Q: The target is dephospho-CoA kinase from Liquorilactobacillus: MTYILGLTGGIASGKSTVAKIFADNGAKVIDADQVARQVVQVGTVGIKKIQQTFGGQILAADGQIDRKRLGQIVFSDPLALKKLTAITGPLIREELHRQLANLQHQQAKLVILMIPLLFEAGYQKWCNETMSVTLAPKKQLQRLQQRDQLSLVEAQARINAQMSAEKRNQLANYVISNDDGVGALEKQVIKWLQERNLR

The starting binder is a nanobody: EVQLVESGGGLVQPGRSLTLSCAASGFDLRSSFMTWYRQAPGKQRELVAFINDRGSGHADSVKGRFTISRDNAKNSIYLQMNSLRPEDTALYYCAALQARWYSDLGFGYYWGQGTQVTVSS

This is the structural model for those sequences.
Amino acid sequence: MTYILGLTGGIASGKSTVAKIFADNGAKVIDADQVARQVVQVGTVGIKKIQQTFGGQILAADGQIDRKRLGQIVFSDPLALKKLTAITGPLIREELHRQLANLQHQQAKLVILMIPLLFEAGYQKWCNETMSVTLAPKKQLQRLQQRDQLSLVEAQARINAQMSAEKRNQLANYVISNDDGVGALEKQVIKWLQERNLR
Amino acid sequence: EVQLVESGGGLVQPGRSLTLSCAASGFDLRSSFMTWYRQAPGKQRELVAFINDRGSGHADSVKGRFTISRDNAKNSIYLQMNSLRPEDTALYYCAALQARWYSDLGFGYYWGQGTQVTVSS
């Protein structure tokens, strides 16, 4: 029976690093941000529905969505953004479910369902266990500023826009800390795997 | 259905005060991340202030002079601007961040149309 771990955490907390460590130890990873891109690629129902709704001008020369042009259309038109979300939301959910069901059918031992908005979107219900990746507030702020070349107030704003780390950790079954770097993360992941016989 | 309407801009002399308003409709701003941005001619859009349930913050360039506030009953946010300077001249935008603001398609904000603030002698 497949064990499903929901993996979440704040911006710049190190979710991708933890997911990579799990993958290096035999887990299968479903990345919700990657799924969101996949459902609107050339040849998908998603891009066809977006084109039908917004017209062919939102396509780039290679047939993919011109993200800048589509952004301009939905920038000051809340109805347009609502239409876009109504197309993409169900497609993302369907594709996440399909990928998860496929891995369960293949009898994968462990699947990491990496979703930034795990609790906000109710995806914890799909999981046997949930894990929150945390980082000390100062370190998170510094990493975000460096990564995205943001001013202090911009980085503070992005962190503050998400669910608080305290609430996220309260909701999660397990909290893993990225305060001590990748080596410490590896030890925590390996320990977690051994405790559940998932190695 | 979601709408953000800025008001309160105008021409004002240096050292004076002005209050900007942003009325939200189509959603409840109590659970929303709300911001003020500004864009001066020839410059990039910059974050001025933000507010939600967890607190607020202001850019260093306006700290101590500008204050963001929220009135949940009126579903509105405000920007109180004191001691205005010519460099505060800009088009001021209200924006609301959606819960899915880090979507792959890059569409995380509802934006208003903006209100012009001009500070000159």

A: Every structure and binding effect here is computed, not measured.

Q: Numbering each chain sequentially, rate tyrosine in place of the binder's Gly108 as positive, negative or null for affinity.

A: Positive, by prediction, so it becomes the incumbent. This CDR3 glycine has no lasting contact, whereas tyrosine rests against the target's Gly71 and Val74, plausibly adding buried surface. The pose also shifts.

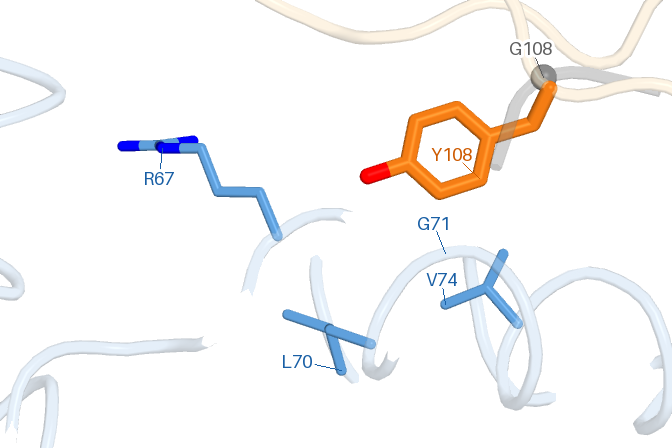
Tyrosine (orange) in place of Gly108 (gray), near target Gly71 and Val74 (blue), with the old binder laid onto the new pose. In every panel, a dashed line is a polar contact in that particular model; the description keeps to bonds found in a majority of the models.

Q: Could glutamate in place of Gly55, in CDR2, cost the binder some grip?

A: Yes, the predicted grip loosens sharply. Glycine only grazes the target's Asn160, and glutamate leaves no reliable pose. The loop may need glycine's small size or backbone freedom.

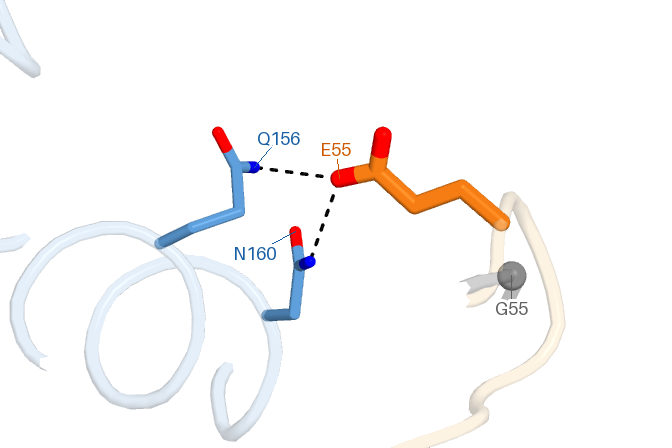
Glutamate in place of Gly55, near target Gln156 and Asn160.

Q: What does aspartate in place of Tyr108 do to affinity?

A: It greatly reduces predicted affinity, so tyrosine stays. No dependable pose emerges; a short, charged side chain probably cannot replace the ring against the target's Gly71 and Val74.

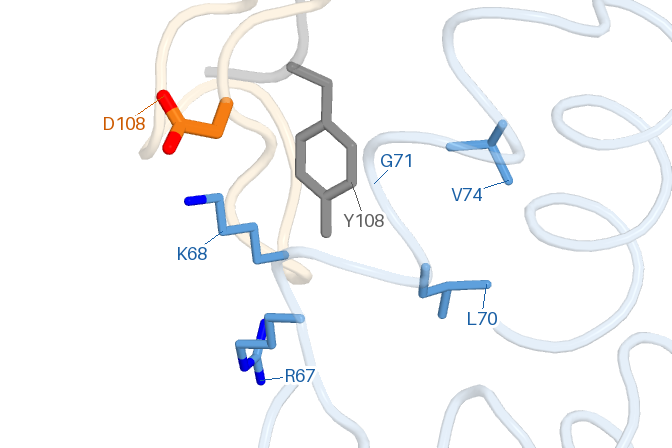
Aspartate in place of Tyr108, near target Gly71 and Val74.

Q: Claim: threonines in place of Arg54 and Tyr110 beat the incumbent. Agree or disagree?

A: Disagree; modelled binding is far worse, and the pose is uncertain. In CDR2, Arg54 hydrogen-bonds to the target backbone at Ile159, Asn160 and Gln162, while CDR3's Tyr110 brushes target Phe75, Asp77 and Pro78. Neither change can be blamed alone.

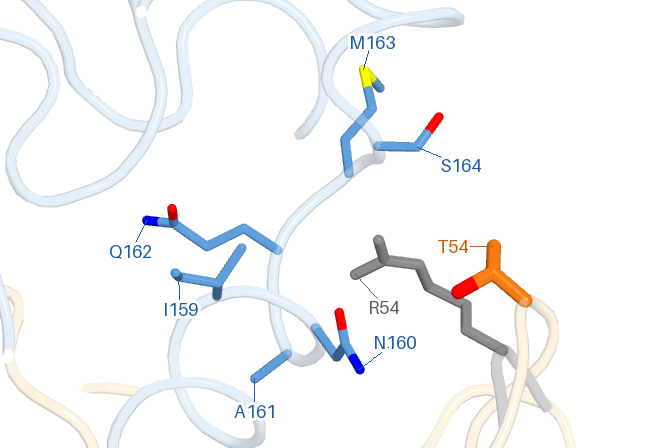
Threonine in place of Arg54, beside target Ile159 through Ser164.

Q: Rate tyrosine in place of Phe50, together with leucine in place of Arg54.

A: Strongly negative in the prediction, with no trustworthy pose. The incumbent's Phe50, in CDR2, lies against target Val153, Gln156, Ala157 and Asn160. An added hydroxyl might crowd that helix, and leucine cannot form arginine's side-chain hydrogen bonds, but this round cannot separate the two.

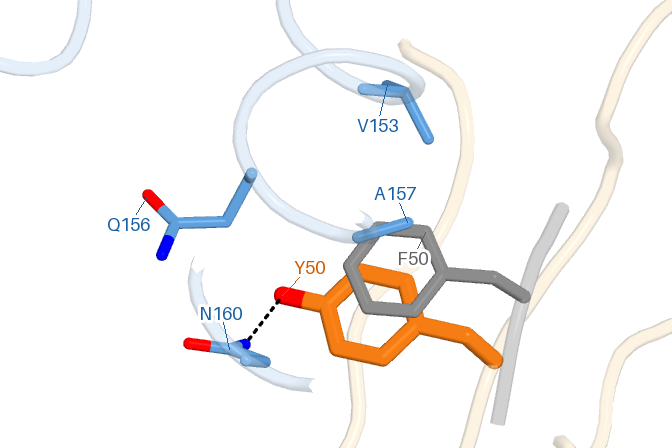
Tyrosine in place of Phe50, near target Val153, Gln156, Ala157 and Asn160.

Q: Could valine in place of Phe33, in CDR1, loosen the grip?

A: No, the computed grip tightens greatly, and valine is kept. It retains the target's Asn160 and Ala161 but gives up Ala157, which binder Leu97 now covers. Binder Trp101 also gains target Ile115 and Ala121. The smaller side chain may let CDR3 settle better.

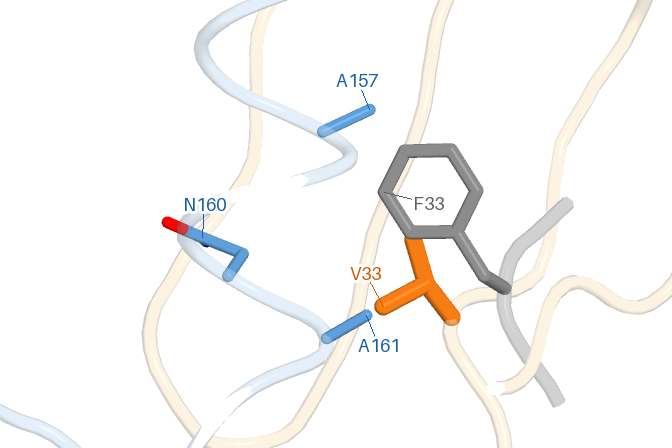
Valine in place of Phe33, near target Ala157, Asn160 and Ala161.

Q: How does aspartate in place of Ser31 affect affinity?

A: Predicted affinity hardly moves, so serine stays. Neither residue makes steady target contact from this CDR1 position. Binder Trp101 gains a hydrogen bond to target Asp33, without evident benefit.

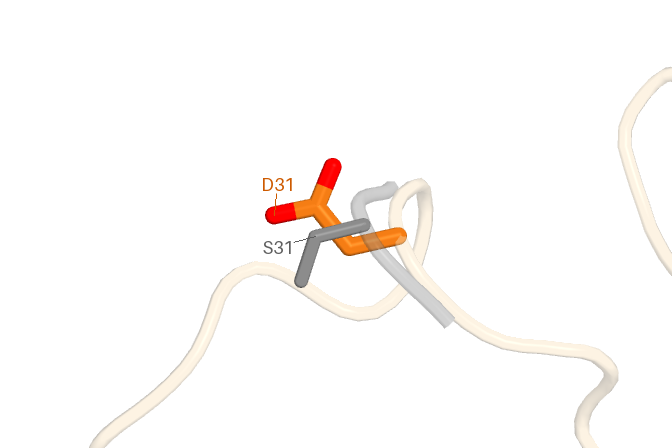
Aspartate in place of Ser31, with no target residue close enough to draw.

Q: Claim: asparagine in place of Phe50 makes a better binder. Agree?

A: Disagree; it is predicted to bind far worse. Of the ring's target contacts, asparagine keeps only Ala157, and binder Asn52 loses a hydrogen bond to target Asn160. Despite gains nearby, a small polar residue seems to cover this helix poorly.

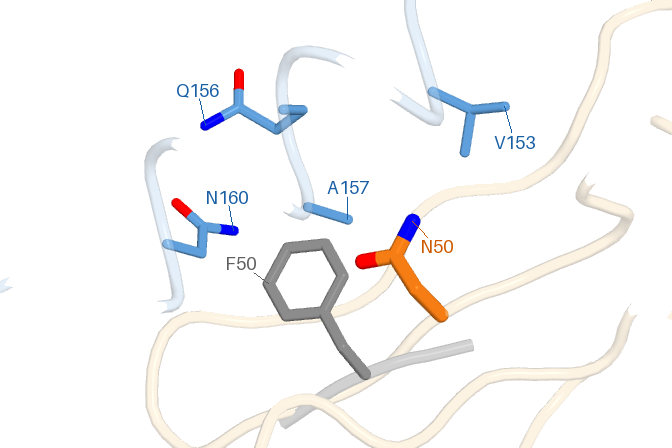
Asparagine in place of Phe50, near target Val153, Gln156, Ala157 and Asn160.

Q: Rate glutamate in place of Trp101 plus serine in place of Leu105, both in CDR3.

A: Positive, as modelled, and both join the incumbent. Tryptophan contacts target Ala32, Ile115, Leu117, Ala121 and Tyr123; glutamate keeps only Leu117 but adds a backbone-to-backbone hydrogen bond with it. Binder Tyr102 gains target Ala32 and Leu96 and a backbone bond with Asp33, perhaps using the vacated room. Position 105 touches only lightly either way, and binder Asp104 loses its salt bridge to target Arg67. The credit belongs to the pair.

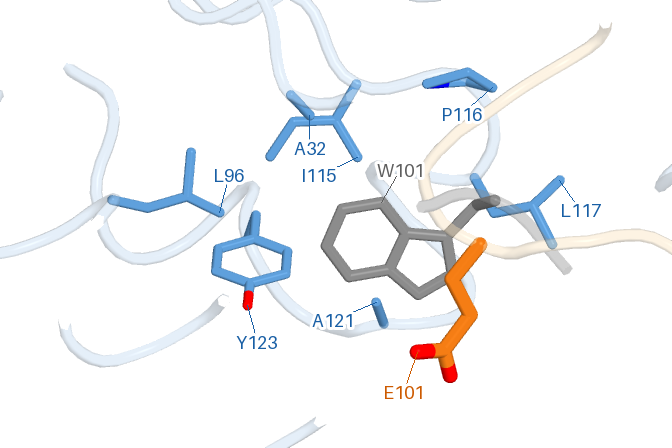
Glutamate in place of Trp101, near target Ala32, Ile115, Leu117 and Tyr123.

Q: Could methionine in place of Tyr109 cost some grip?

A: No, the expected grip is about as before, and tyrosine remains. This CDR3 ring only skims target Phe75, Glu154 and Arg158, and methionine skims Phe75, so little seems at stake.

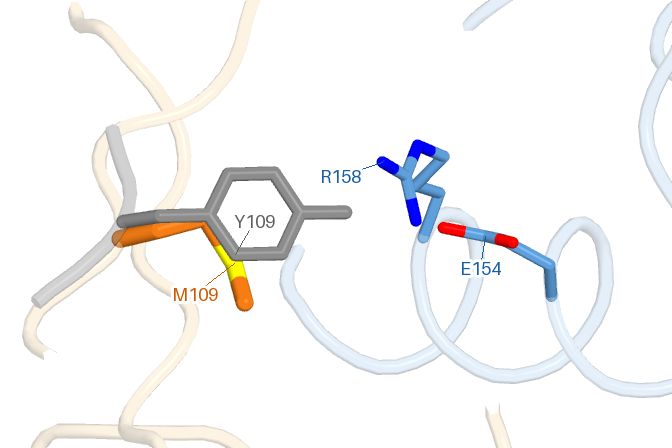
Methionine in place of Tyr109, near target Glu154 and Arg158.

Q: What do aspartate in place of Glu101 and histidine in place of Tyr102 do?

A: They reduce predicted affinity. Aspartate loses the backbone bond with target Leu117. Tyrosine nestles among target Ala32, Ile92, Leu96, Ile115 and Tyr123, hydrogen-bonding to Tyr123 and the Asp33 backbone; histidine keeps just Ala32 and Ile92. Either loss could matter, and a new salt bridge from binder Asp104 to target Arg147 does not rescue the pair.

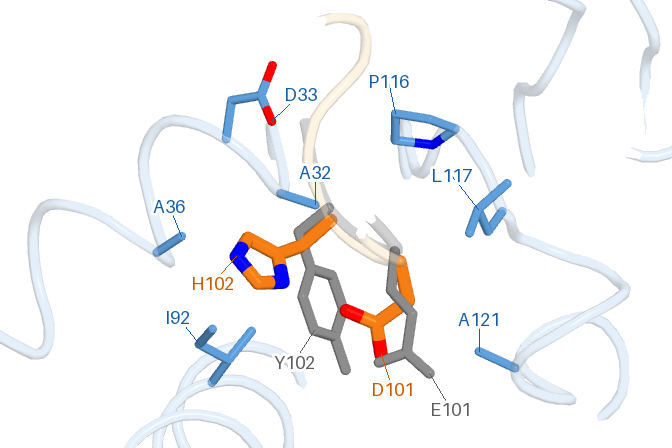
Aspartate and histidine in place of Glu101 and Tyr102, near target Ala32, Asp33, Ile92 and Leu117.

Q: Claim: tyrosine in place of Asp104 improves on the incumbent. Agree?

A: Disagree; computed binding is worse. This CDR3 aspartate forms a salt bridge with target Lys15, makes a backbone hydrogen bond to Arg147 and touches Ile11 and Pro116. Uncharged tyrosine lies against target Val40 and Arg67 instead. Binder Glu101 and Tyr102 lose their backbone bonds, suggesting a displaced loop.

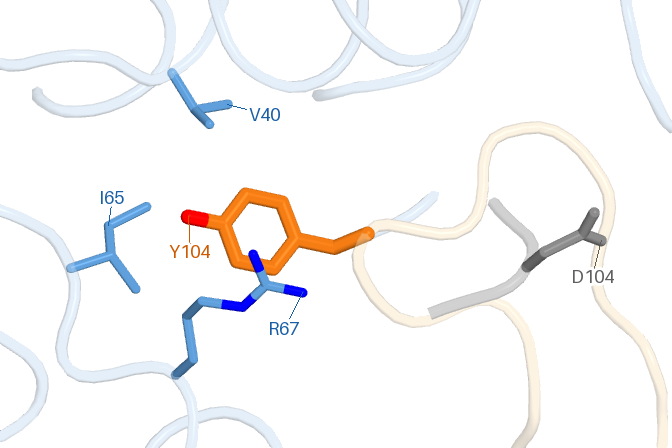
Tyrosine in place of Asp104, near target Val40 and Arg67, with the old binder laid onto the new pose.

Q: Rate methionine in place of Phe50 with phenylalanine in place of Tyr110.

A: Roughly null, by prediction, so the incumbent stands. Methionine keeps target Gln156 and Ala157, while binder Val33 and Asn52 add contacts nearby, possibly compensating for its narrower coverage. Either ring at 110 meets target Pro78 and Leu81.

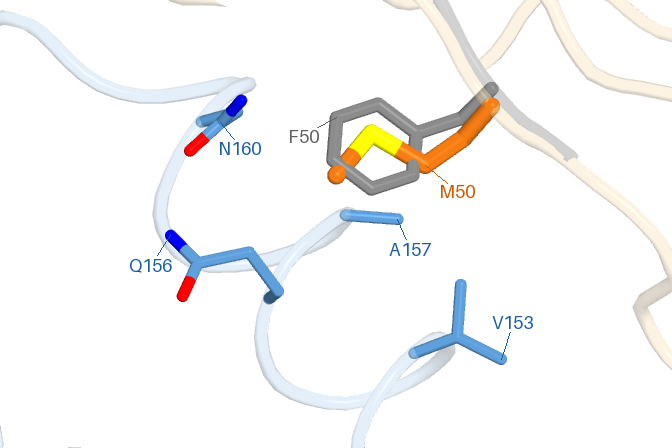
Methionine in place of Phe50, near target Gln156 and Ala157.

Q: Could asparagine in place of His58, in CDR2, weaken the hold?

A: No, the modelled hold is much the same, and histidine stays. Both residues merely brush the target's Val153.

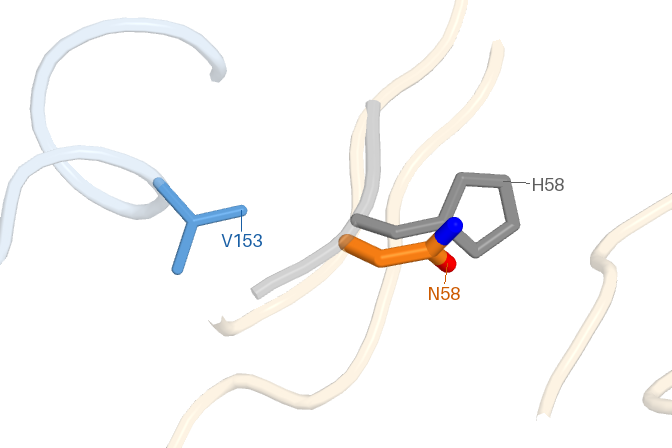
Asparagine in place of His58, near target Val153.

Q: What does aspartate in place of Arg54 do to affinity?

A: It leaves predicted affinity about level, and arginine is retained. Arginine bonds to the target backbone at Ile159 and Gln162, whereas aspartate only grazes Asn160, Gln162 and Ser164. The contacts don't explain this tolerance, which cautions against blaming position 54 for the earlier paired losses.

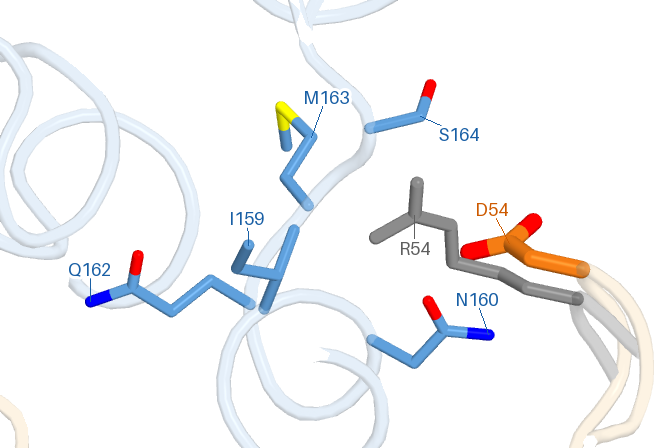
Aspartate in place of Arg54, near target Ile159, Asn160, Gln162 and Ser164.

Q: Claim: phenylalanine in place of Ser105 binds better. Agree?

A: Disagree; it is expected to bind worse. Serine lightly touches target Arg37. Phenylalanine reaches target Leu70, but binder Glu101 and Tyr102 lose their backbone bonds, so the added bulk may unseat the loop.

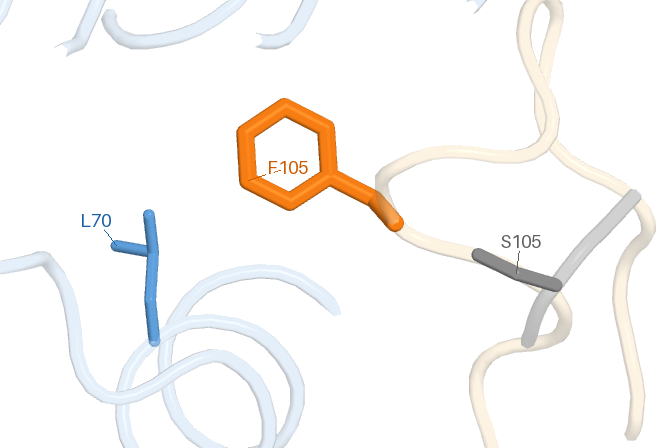
Phenylalanine in place of Ser105, near target Leu70, with the old binder laid onto the new pose.

Q: Rate phenylalanine in place of Tyr109.

A: Essentially null, as computed, so it is not adopted. Tyrosine's faint target contacts shrink to Arg158 alone, and binder Tyr108 loses target Phe75 at no apparent cost.

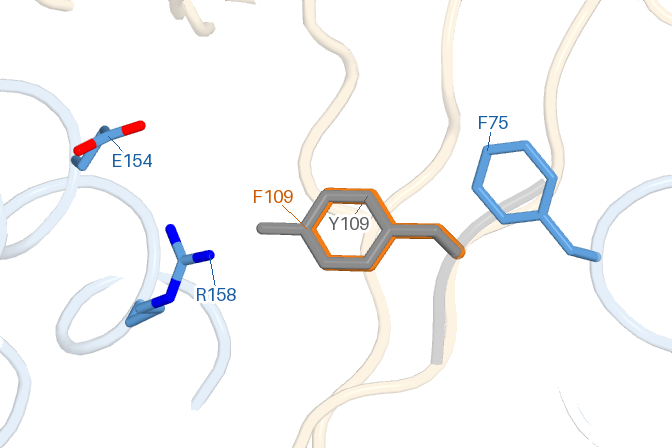
Phenylalanine in place of Tyr109, near target Phe75, Glu154 and Arg158.

Q: Could phenylalanine in place of Asp104 cost some grip?

A: Yes, the predicted grip loosens. The ring finds target Val40, Arg67, Leu70 and Leu84, but the Lys15 salt bridge goes, as do the backbone bonds of binder Glu101 and Tyr102. As with tyrosine, new packing apparently cannot repay the lost polar network.

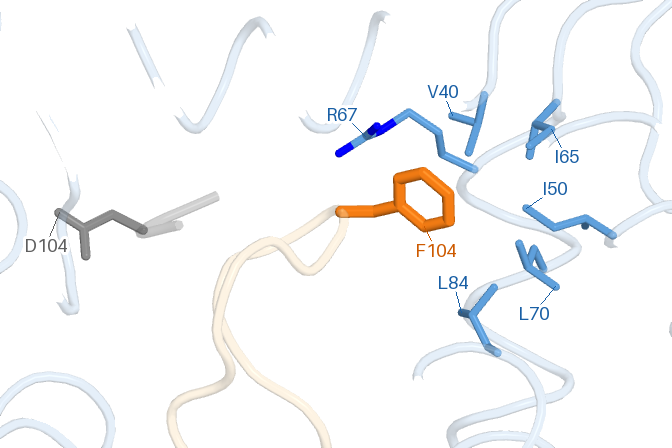
Phenylalanine in place of Asp104, near target Val40, Arg67, Leu70 and Leu84, with the old binder laid onto the new pose.

Q: Which design is best overall?

A: The one carrying Val33, Glu101, Ser105 and Tyr108, predicted to bind far better than the start: EVQLVESGGGLVQPGRSLTLSCAASGFDLRSSVMTWYRQAPGKQRELVAFINDRGSGHADSVKGRFTISRDNAKNSIYLQMNSLRPEDTALYYCAALQAREYSDSGFYYYWGQGTQVTVSS

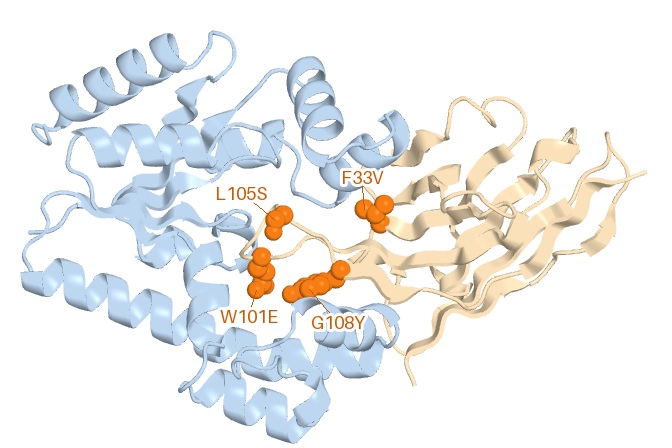
The final complex, with the target pale blue, the binder pale orange and the changed side chains as orange spheres.

Q: What does this target want from a binder?

A: The predictions favor a precisely seated CDR3. Glu101 and Tyr102 pair with the backbone of target Leu117 and Asp33, the Tyr102 ring fills a largely hydrophobic pocket, and Asp104 offers a negative charge to target Lys15. Aromatic rings at 108 and 110 cover the target's Phe75, Pro78 and Leu81.

Against the target helix around Ala157, they favor compact valine at 33 and a sizeable nonpolar residue at 50, with glycine kept at 55. Binder positions 31, 58 and 109 tolerate the changes tried, and 54 accepts aspartate.

They disfavor acidic residues at 55 or 108, asparagine at 50, and aromatic rings at 104 or 105, where new contacts come with the loss of the loop's backbone hydrogen bonds.